Reshaping a minibinder for a Streptomyces TIGR02391 family protein

The target, a TIGR02391 family protein from Streptomyces or possibly one domain of it, reads: MAAARTVNRRLQQKLGRHDIGETDLCMQAFDMKDPAAGKPRLRFDGDRNTPTWRARQEGAKYLAAGAFLALRNVAAHEDEVTWTEQEALEHLATLSVLARRIEQCAVERAT

The starting binder, 76 residues long, reads: SELEEKVERVREVLRNVKEELKESGRKVSEFSPEEIAEVVEKYTPDNPELQDVLEDVIFNMPDSNLYKSLMAILSS

Co-folded model of the target and the binder:
């Protein structure tokens, strides 16, 4: 198994998806469409017909996409760039928040 | 904001880890990954997500810029 970032590993393991990861996977996971075969979804608790619930779903989707773009840049350029202390703290904090959001969700699978 | 609060939480945790490692009189480079993780666990008892992220960096990403930045923070 490649050395995966903790958040991507949590995402892939929770969904049982190892064919894609990071940005592509989180965009599918938090998508509002119903699950399909091989396309399980992450869902927060609550009334899905409310604006508040929809904002939570969309907010998590954007947070995840942004976090993985930042994480991908680290992986792509790691040998060439040293982060400032503030940048490192922000990255760690973002990863921690995203991991919590993924943990809070239930997995919804096609029946 | 939630992210700003989390950044300050991470800063606080790493400050505490740094100070405890510094009290030993040893350089950060002299600690094993396991020793550093034990101190991290001490200061993240109610934050398992942050604990897991930090330990993943320490154990699984030793060649990364994130690891190098983390060690630099702990050495400062």

The site centres on the target helix running from Glu85 to Glu103, with hydrophobic Leu89, Leu92 and Ala93 flanked by charged residues. Binder helices 1 and 3 lie against it. Helix 3 also reaches the target's N-terminal helix at Thr6 and Arg10, while helix 4 meets the target's Glu78 to Trp83 stretch. Nothing here is measured: every structure and every effect on binding is a model's prediction. Each round makes swaps in the incumbent, the best binder so far.

We begin with N47T+N65I+I73F. Binder Asn47 grazes target Ser96, Asn65 hydrogen-bonds to the backbone of Glu78 and Val81, and Ile73 touches Glu85. Does binding get better or worse? Most likely neither, so the incumbent stays. Ile65 trades the hydrogen bonds for contact with target Val81 and Trp83, perhaps an even exchange. Phe73 still touches Glu85, and Thr47 finds no lasting partner.

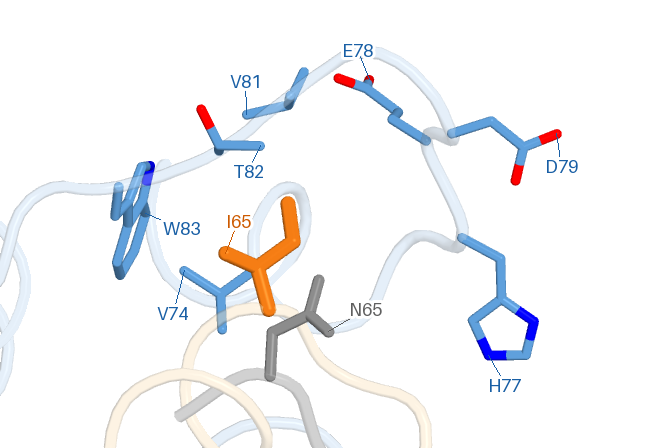
N65I near target Glu78, Val81 and Trp83, with the old side chain gray, the new one orange and target residues blue. These views use one predicted model apiece and draw its polar contacts as dashes; the description keeps to bonds found in a majority of the models.

Next comes V10I+L66F. Binder Val10 rests on target Leu89, Leu92 and Ala93, and Leu66 on Trp83, Ala88 and Leu92. How does the variant compare with the incumbent? It is predicted to bind better, and both swaps are kept. Ile10 has the same partners, while Phe66 leaves Ala88 and adds His91 and Leu95. Larger hydrophobic side chains probably fill this surface more completely, though we cannot divide the credit.

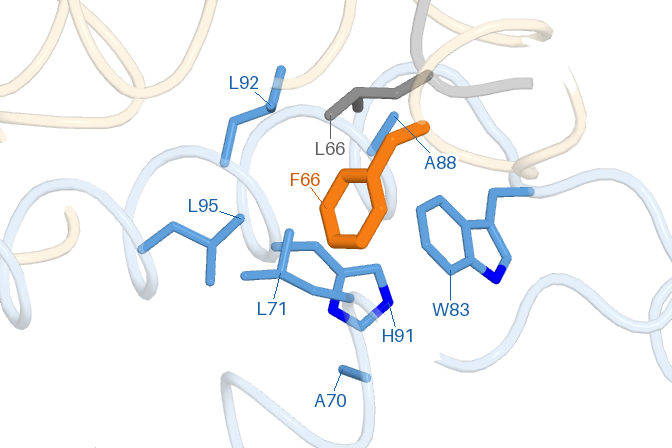
L66F among target Trp83, His91, Leu92 and Leu95.

Binder Pro48, in helix 3, only brushes target Arg10. Does P48E improve binding? No, it is predicted to be roughly neutral, and is dropped. The new glutamate lies near target Glu103, a like charge, and forms no salt bridge with Arg10. This position seems peripheral.

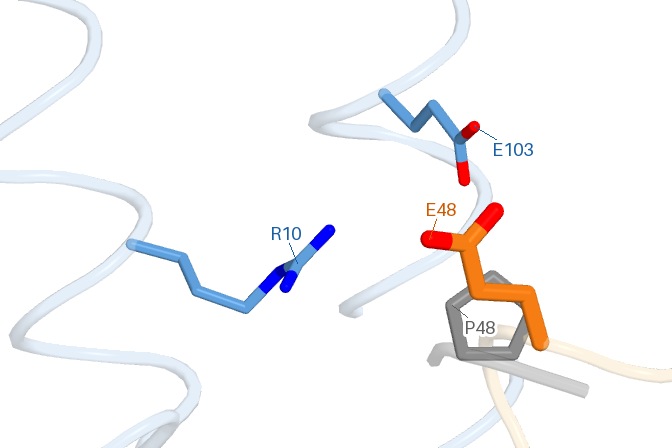
P48E with target Arg10 and Glu103.

Now take L14Q+V53E. Binder Leu14 hardly reaches target Leu89, and Val53 sits against Leu95. Should we consider this a downgrade? Yes, a large predicted downgrade. The model cannot place the binder reliably, so there are no new contacts to read. A charge against leucine is plausibly costly, and losing Leu14 might loosen the binder's own fold.

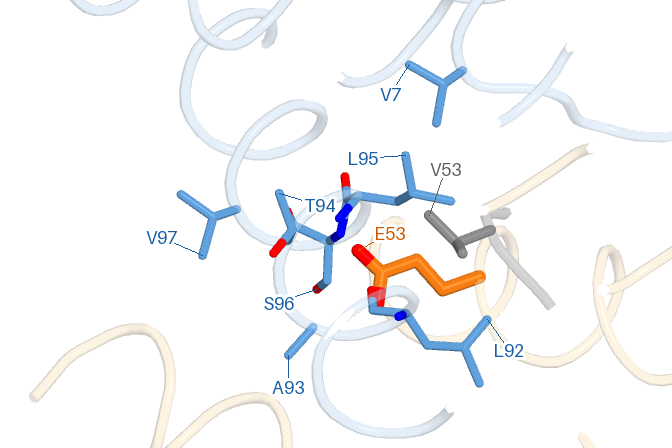
V53E, laid onto the earlier design's pose, near target Leu92, Leu95 and Ser96.

Binder Lys6, in helix 1, touches target Ala93, hydrogen-bonds to Ser96 and lies near Arg100. Suppose I claim that K6E would impair recognition. True? Not true: predicted recognition improves, and the swap is kept. Glu6 retains the Ala93 and Ser96 contacts, adds Val97 and forms a salt bridge with Arg100. Turning repulsion into attraction is the likely reason.

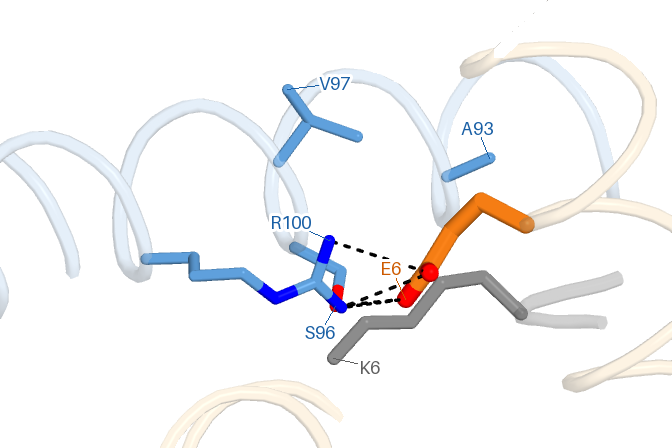
K6E with target Ala93, Ser96, Val97 and Arg100.

Consider E2T+L3F+R11F. Binder Glu2 pairs with target Arg100 and Arg101, and Leu3 touches Ala93. Arg11 pairs with Glu85, hydrogen-bonds to Gln86 and leans on Leu89. Better or worse? Worse, most likely. Thr2 loses hold of the target, Phe11 keeps only Leu89, and Phe3 adds Glu90. That gain probably cannot repay the lost polar contacts.

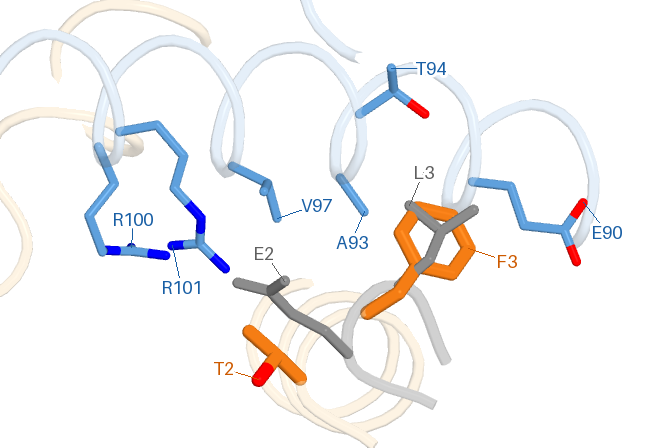
L3F and E2T near target Glu90, Ala93, Arg100 and Arg101.

In E6W+R9E+E49K, binder Glu6 gives up its bridge to target Arg100. Binder Arg9 lies near that same arginine, and Glu49 touches target Ala99 and Glu103. How does this compare with the incumbent? It is predicted to bind far worse. Trp6 covers Ala93, Ser96 and Val97 without polar bonds, and Glu9 finds no partner. Lys49 pairs with Glu103 but approaches the target's positive Arg10. The lost bridge is a suspect, though the swaps are entangled.

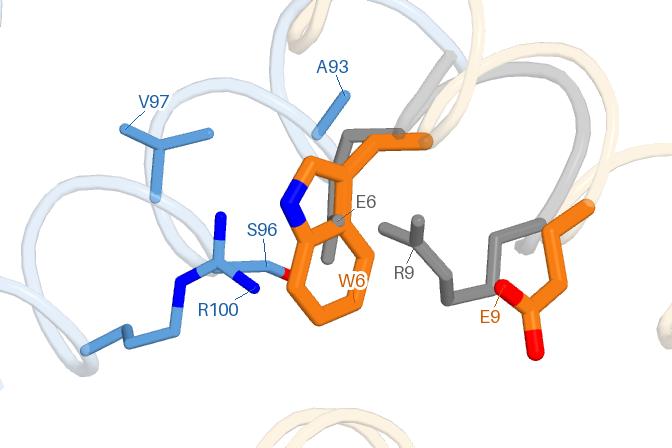
E6W and R9E near target Ser96, Val97 and Arg100.

Try E6N+V7I, where binder Glu6 holds target Ser96 and Arg100, and Val7 lies on Leu89 and Glu90. Does this improve binding? No, predicted binding gets worse. Asn6 hydrogen-bonds to Ser96 and the Ala93 backbone but loses Arg100 and Val97, while Ile7 keeps valine's partners. Hydrogen bonds alone may be no substitute for the charge.

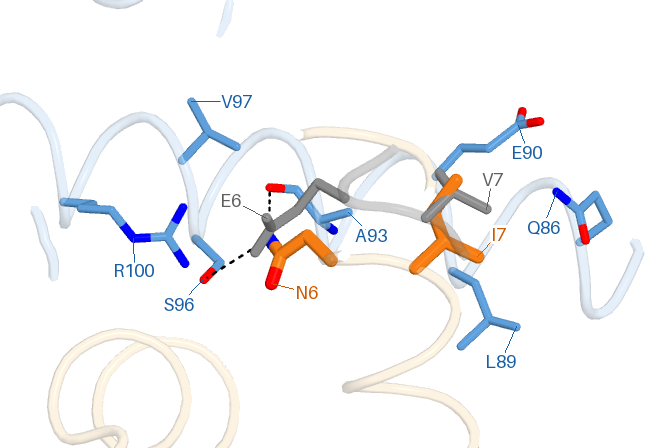
E6N and V7I with target Leu89, Ala93, Ser96 and Arg100.

Binder Ile10 touches target Leu89, Leu92 and Ala93, and loop residue Met61 touches Ala2 and Ala3. Is I10T+M61E a downgrade? No, essentially a lateral move in the model, and the incumbent stands. Thr10 loses Ala93, while Glu61 leaves the alanines for a salt bridge with target Arg5. Loss and gain may cancel, or both may be small.

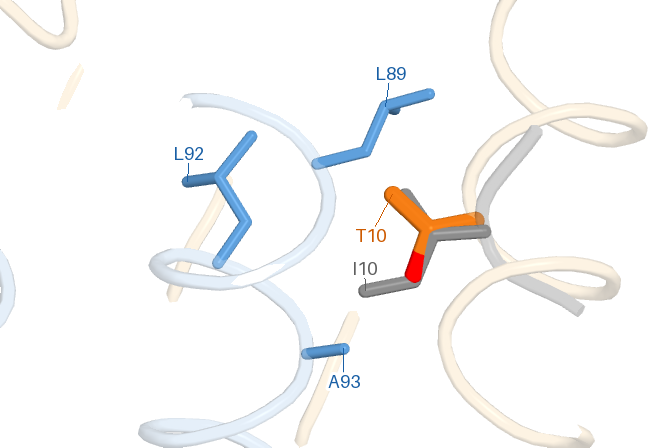
I10T beside target Leu89, Leu92 and Ala93.

Binder Glu2 pairs with target Arg100 and Arg101, Asp52 pairs with Arg10, and Asn65 hydrogen-bonds to the Glu78 and Val81 backbone. E2M+D52E+N65L would impair recognition: true? Not true; it is predicted to improve, and all three swaps carry forward. Met2 gives up the salt bridges but lies along Val97 and Arg101. Glu52 keeps Arg10 and adds Thr6. Leu65 nestles against Glu78, Val81 and Trp83, with a backbone hydrogen bond to Glu78. Better hydrophobic contact may explain the gain.

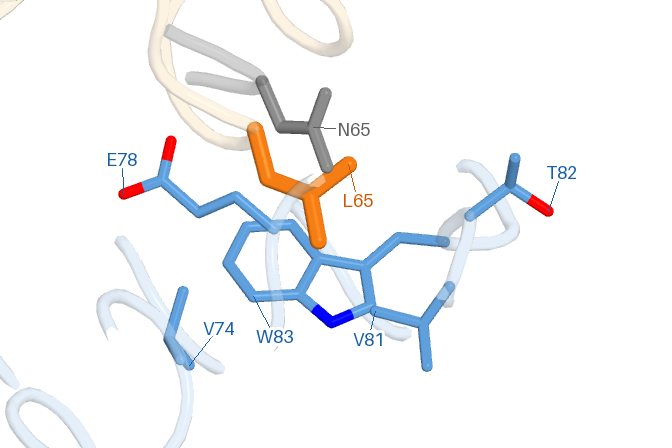
N65L with target Glu78, Val81 and Trp83.

Now S64K+F66I+S69W. Binder Ser64 skims target Glu78, and Ser69 skims Trp83 and Ala88. Phe66 is surrounded by Ala3, Leu71, Trp83, His91, Leu92 and Leu95. Does binding get better or worse? Worse, most likely. Ile66 retains only Trp83 and Leu92, and Lys64 makes only glancing contact. Trp69 spreads over Trp83, Glu85, Ala88 and Leu89, but apparently cannot compensate for a poorly filled pocket.

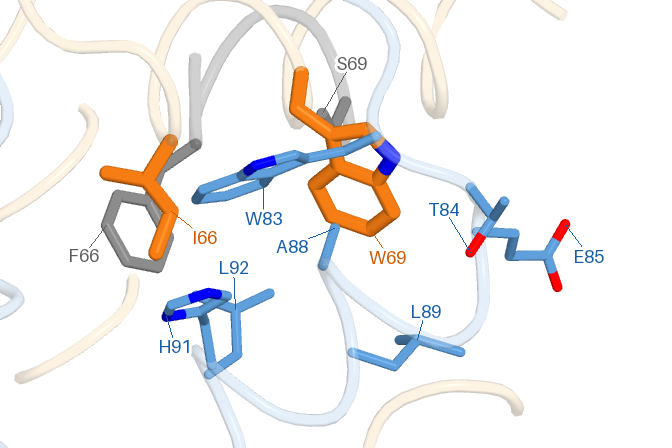
F66I and S69W near target Trp83, Ala88, Leu89 and Leu92.

Binder Leu65 sits against target Glu78, Val81 and Trp83. After L65Y, how does the binder compare? It is expected to bind far worse. Tyr65 shifts to Thr82 and Trp83, hydrogen-bonding to the latter's backbone. Binder Phe66 also loses target Leu95, and Leu54 loses Leu92. The ring seems too bulky here, disturbing the packing nearby.

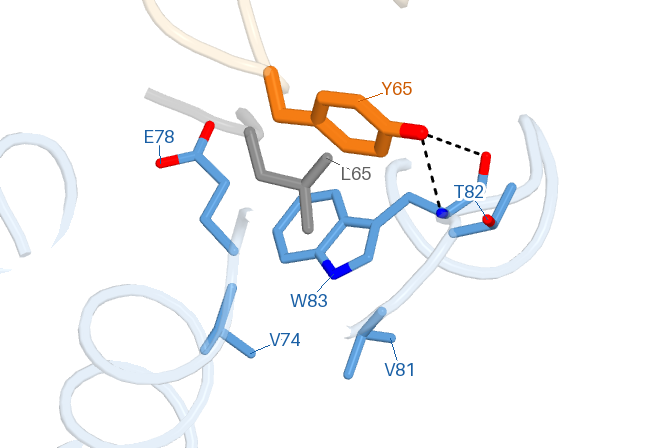
L65Y with target Glu78, Val81, Thr82 and Trp83.

Binder Glu49 touches target Ala99 and Arg100 but crowds the like-charged Glu103. Phe59 has no regular target partner, and Met61 touches Ala3. Does E49D+F59L+M61Q improve binding? Yes, by prediction, and this becomes the incumbent. The shorter Asp49 escapes Glu103 and bridges target Arg10 and Arg100. Gln61 hydrogen-bonds to Thr6 and the Ala3 backbone, while Leu59 stays off the interface. Either new polar arrangement could be responsible.

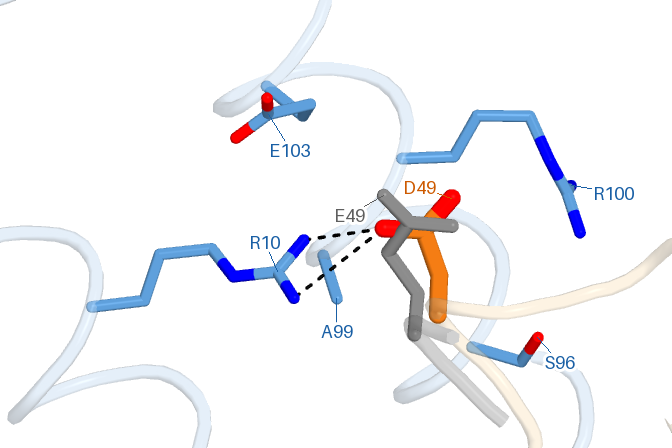
E49D among target Arg10, Arg100 and Glu103.

Take L3W+E52F+Q61I. Binder Leu3 touches target Ala93 and Val97, Glu52 pairs with Arg10, and Gln61 bonds to Ala3 and Thr6. Is this a downgrade? Yes, a predicted downgrade. Trp3 moves to Leu63, Thr94 and Val97. Phe52 and Ile61 still touch the target's N-terminal helix, but without the salt bridge or hydrogen bonds, which that polar surface probably prefers.

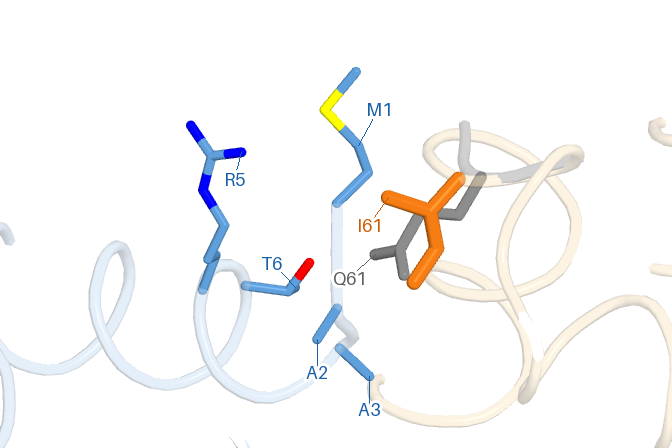
Q61I beside target Ala2, Ala3 and Thr6.

Binder Glu52 touches target Thr6 and pairs with Arg10. Would it be true to say E52D impairs recognition? No, predicted recognition stays steady, and Glu52 remains. Asp52 loses Thr6 but pairs with both target Arg9 and Arg10. Either acid seems to serve, suggesting that this swap contributed little to the earlier E2M+D52E+N65L gain.

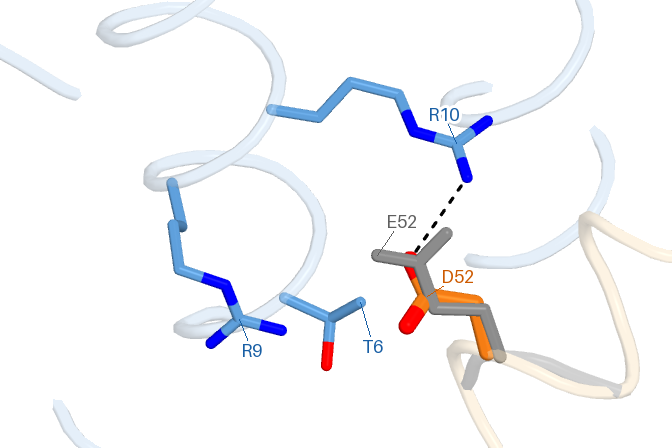
E52D with target Thr6, Arg9 and Arg10.

What about E6W alone, replacing the binder glutamate that bonds to target Ser96 and Arg100? Better or worse? Far worse, most likely. Trp6 touches Ala93, Ser96, Val97 and Arg100 but makes neither bond, and binder Leu3, Leu50 and Val53 each lose a target contact. Lost charge and added bulk probably both hurt, and this swap could by itself account for the E6W+R9E+E49K result.

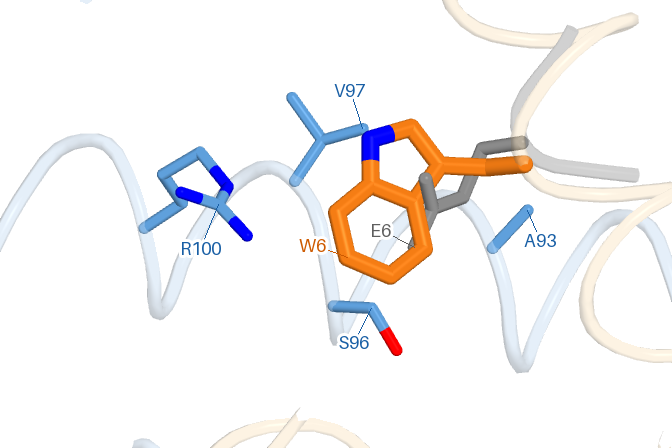
E6W against target Ala93, Ser96, Val97 and Arg100.

Binder Val7 lies on target Leu89 and Glu90, and Leu14 just brushes Leu89. Following V7F+L14Y, how does the binder compare with the incumbent? It is predicted to bind far worse, with no trustworthy placement on the target. The rings may overcrowd helix 1's face or upset the fold, but no contacts are available to tell us.

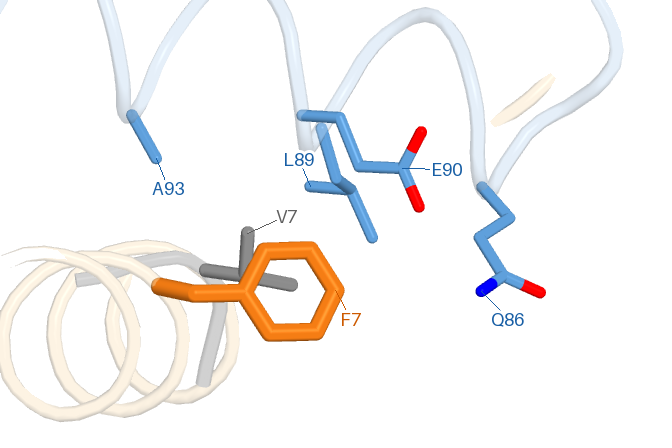
V7F near target Gln86, Leu89, Glu90 and Ala93.

The best design overall carries E2M+K6E+V10I+E49D+D52E+F59L+M61Q+N65L+L66F. It is predicted to bind far better than the start, through a confidently modelled interface, and reads: SMLEEEVERIREVLRNVKEELKESGRKVSEFSPEEIAEVVEKYTPDNPDLQEVLEDVILNQPDSLFYKSLMAILSS

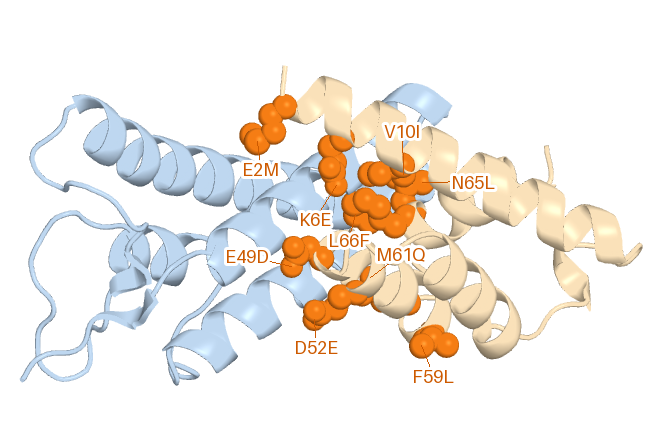
The whole final complex, with the target pale blue, the binder pale orange and side chains that differ from the start as orange spheres.

So what does this target want? The predictions favor a hydrophobic centre. Binder Val7, Ile10, Val53 and Leu54 cover the target's Leu89 to Leu95 stretch, Phe66 fills the pocket beside Trp83 and His91, and Leu65 lies against Val81 and Trp83.

Around that centre, they favor matched charges. The clearest case is binder Glu6 facing target Arg100. Asp49 sits between target Arg10 and Arg100, and either acid at binder position 52 serves Arg10. The best design also uses Arg11 against target Glu85 and Gln61 against Thr6, though neither is tested alone.

The predictions argue against lysine or tryptophan at binder position 6 and tyrosine at 65. Less certainly, since these swaps come in groups, they discourage shrinking Phe66, charging position 53, enlarging Val7 to a ring, replacing Leu14, and trading polar partners at the rim for hydrophobic bulk.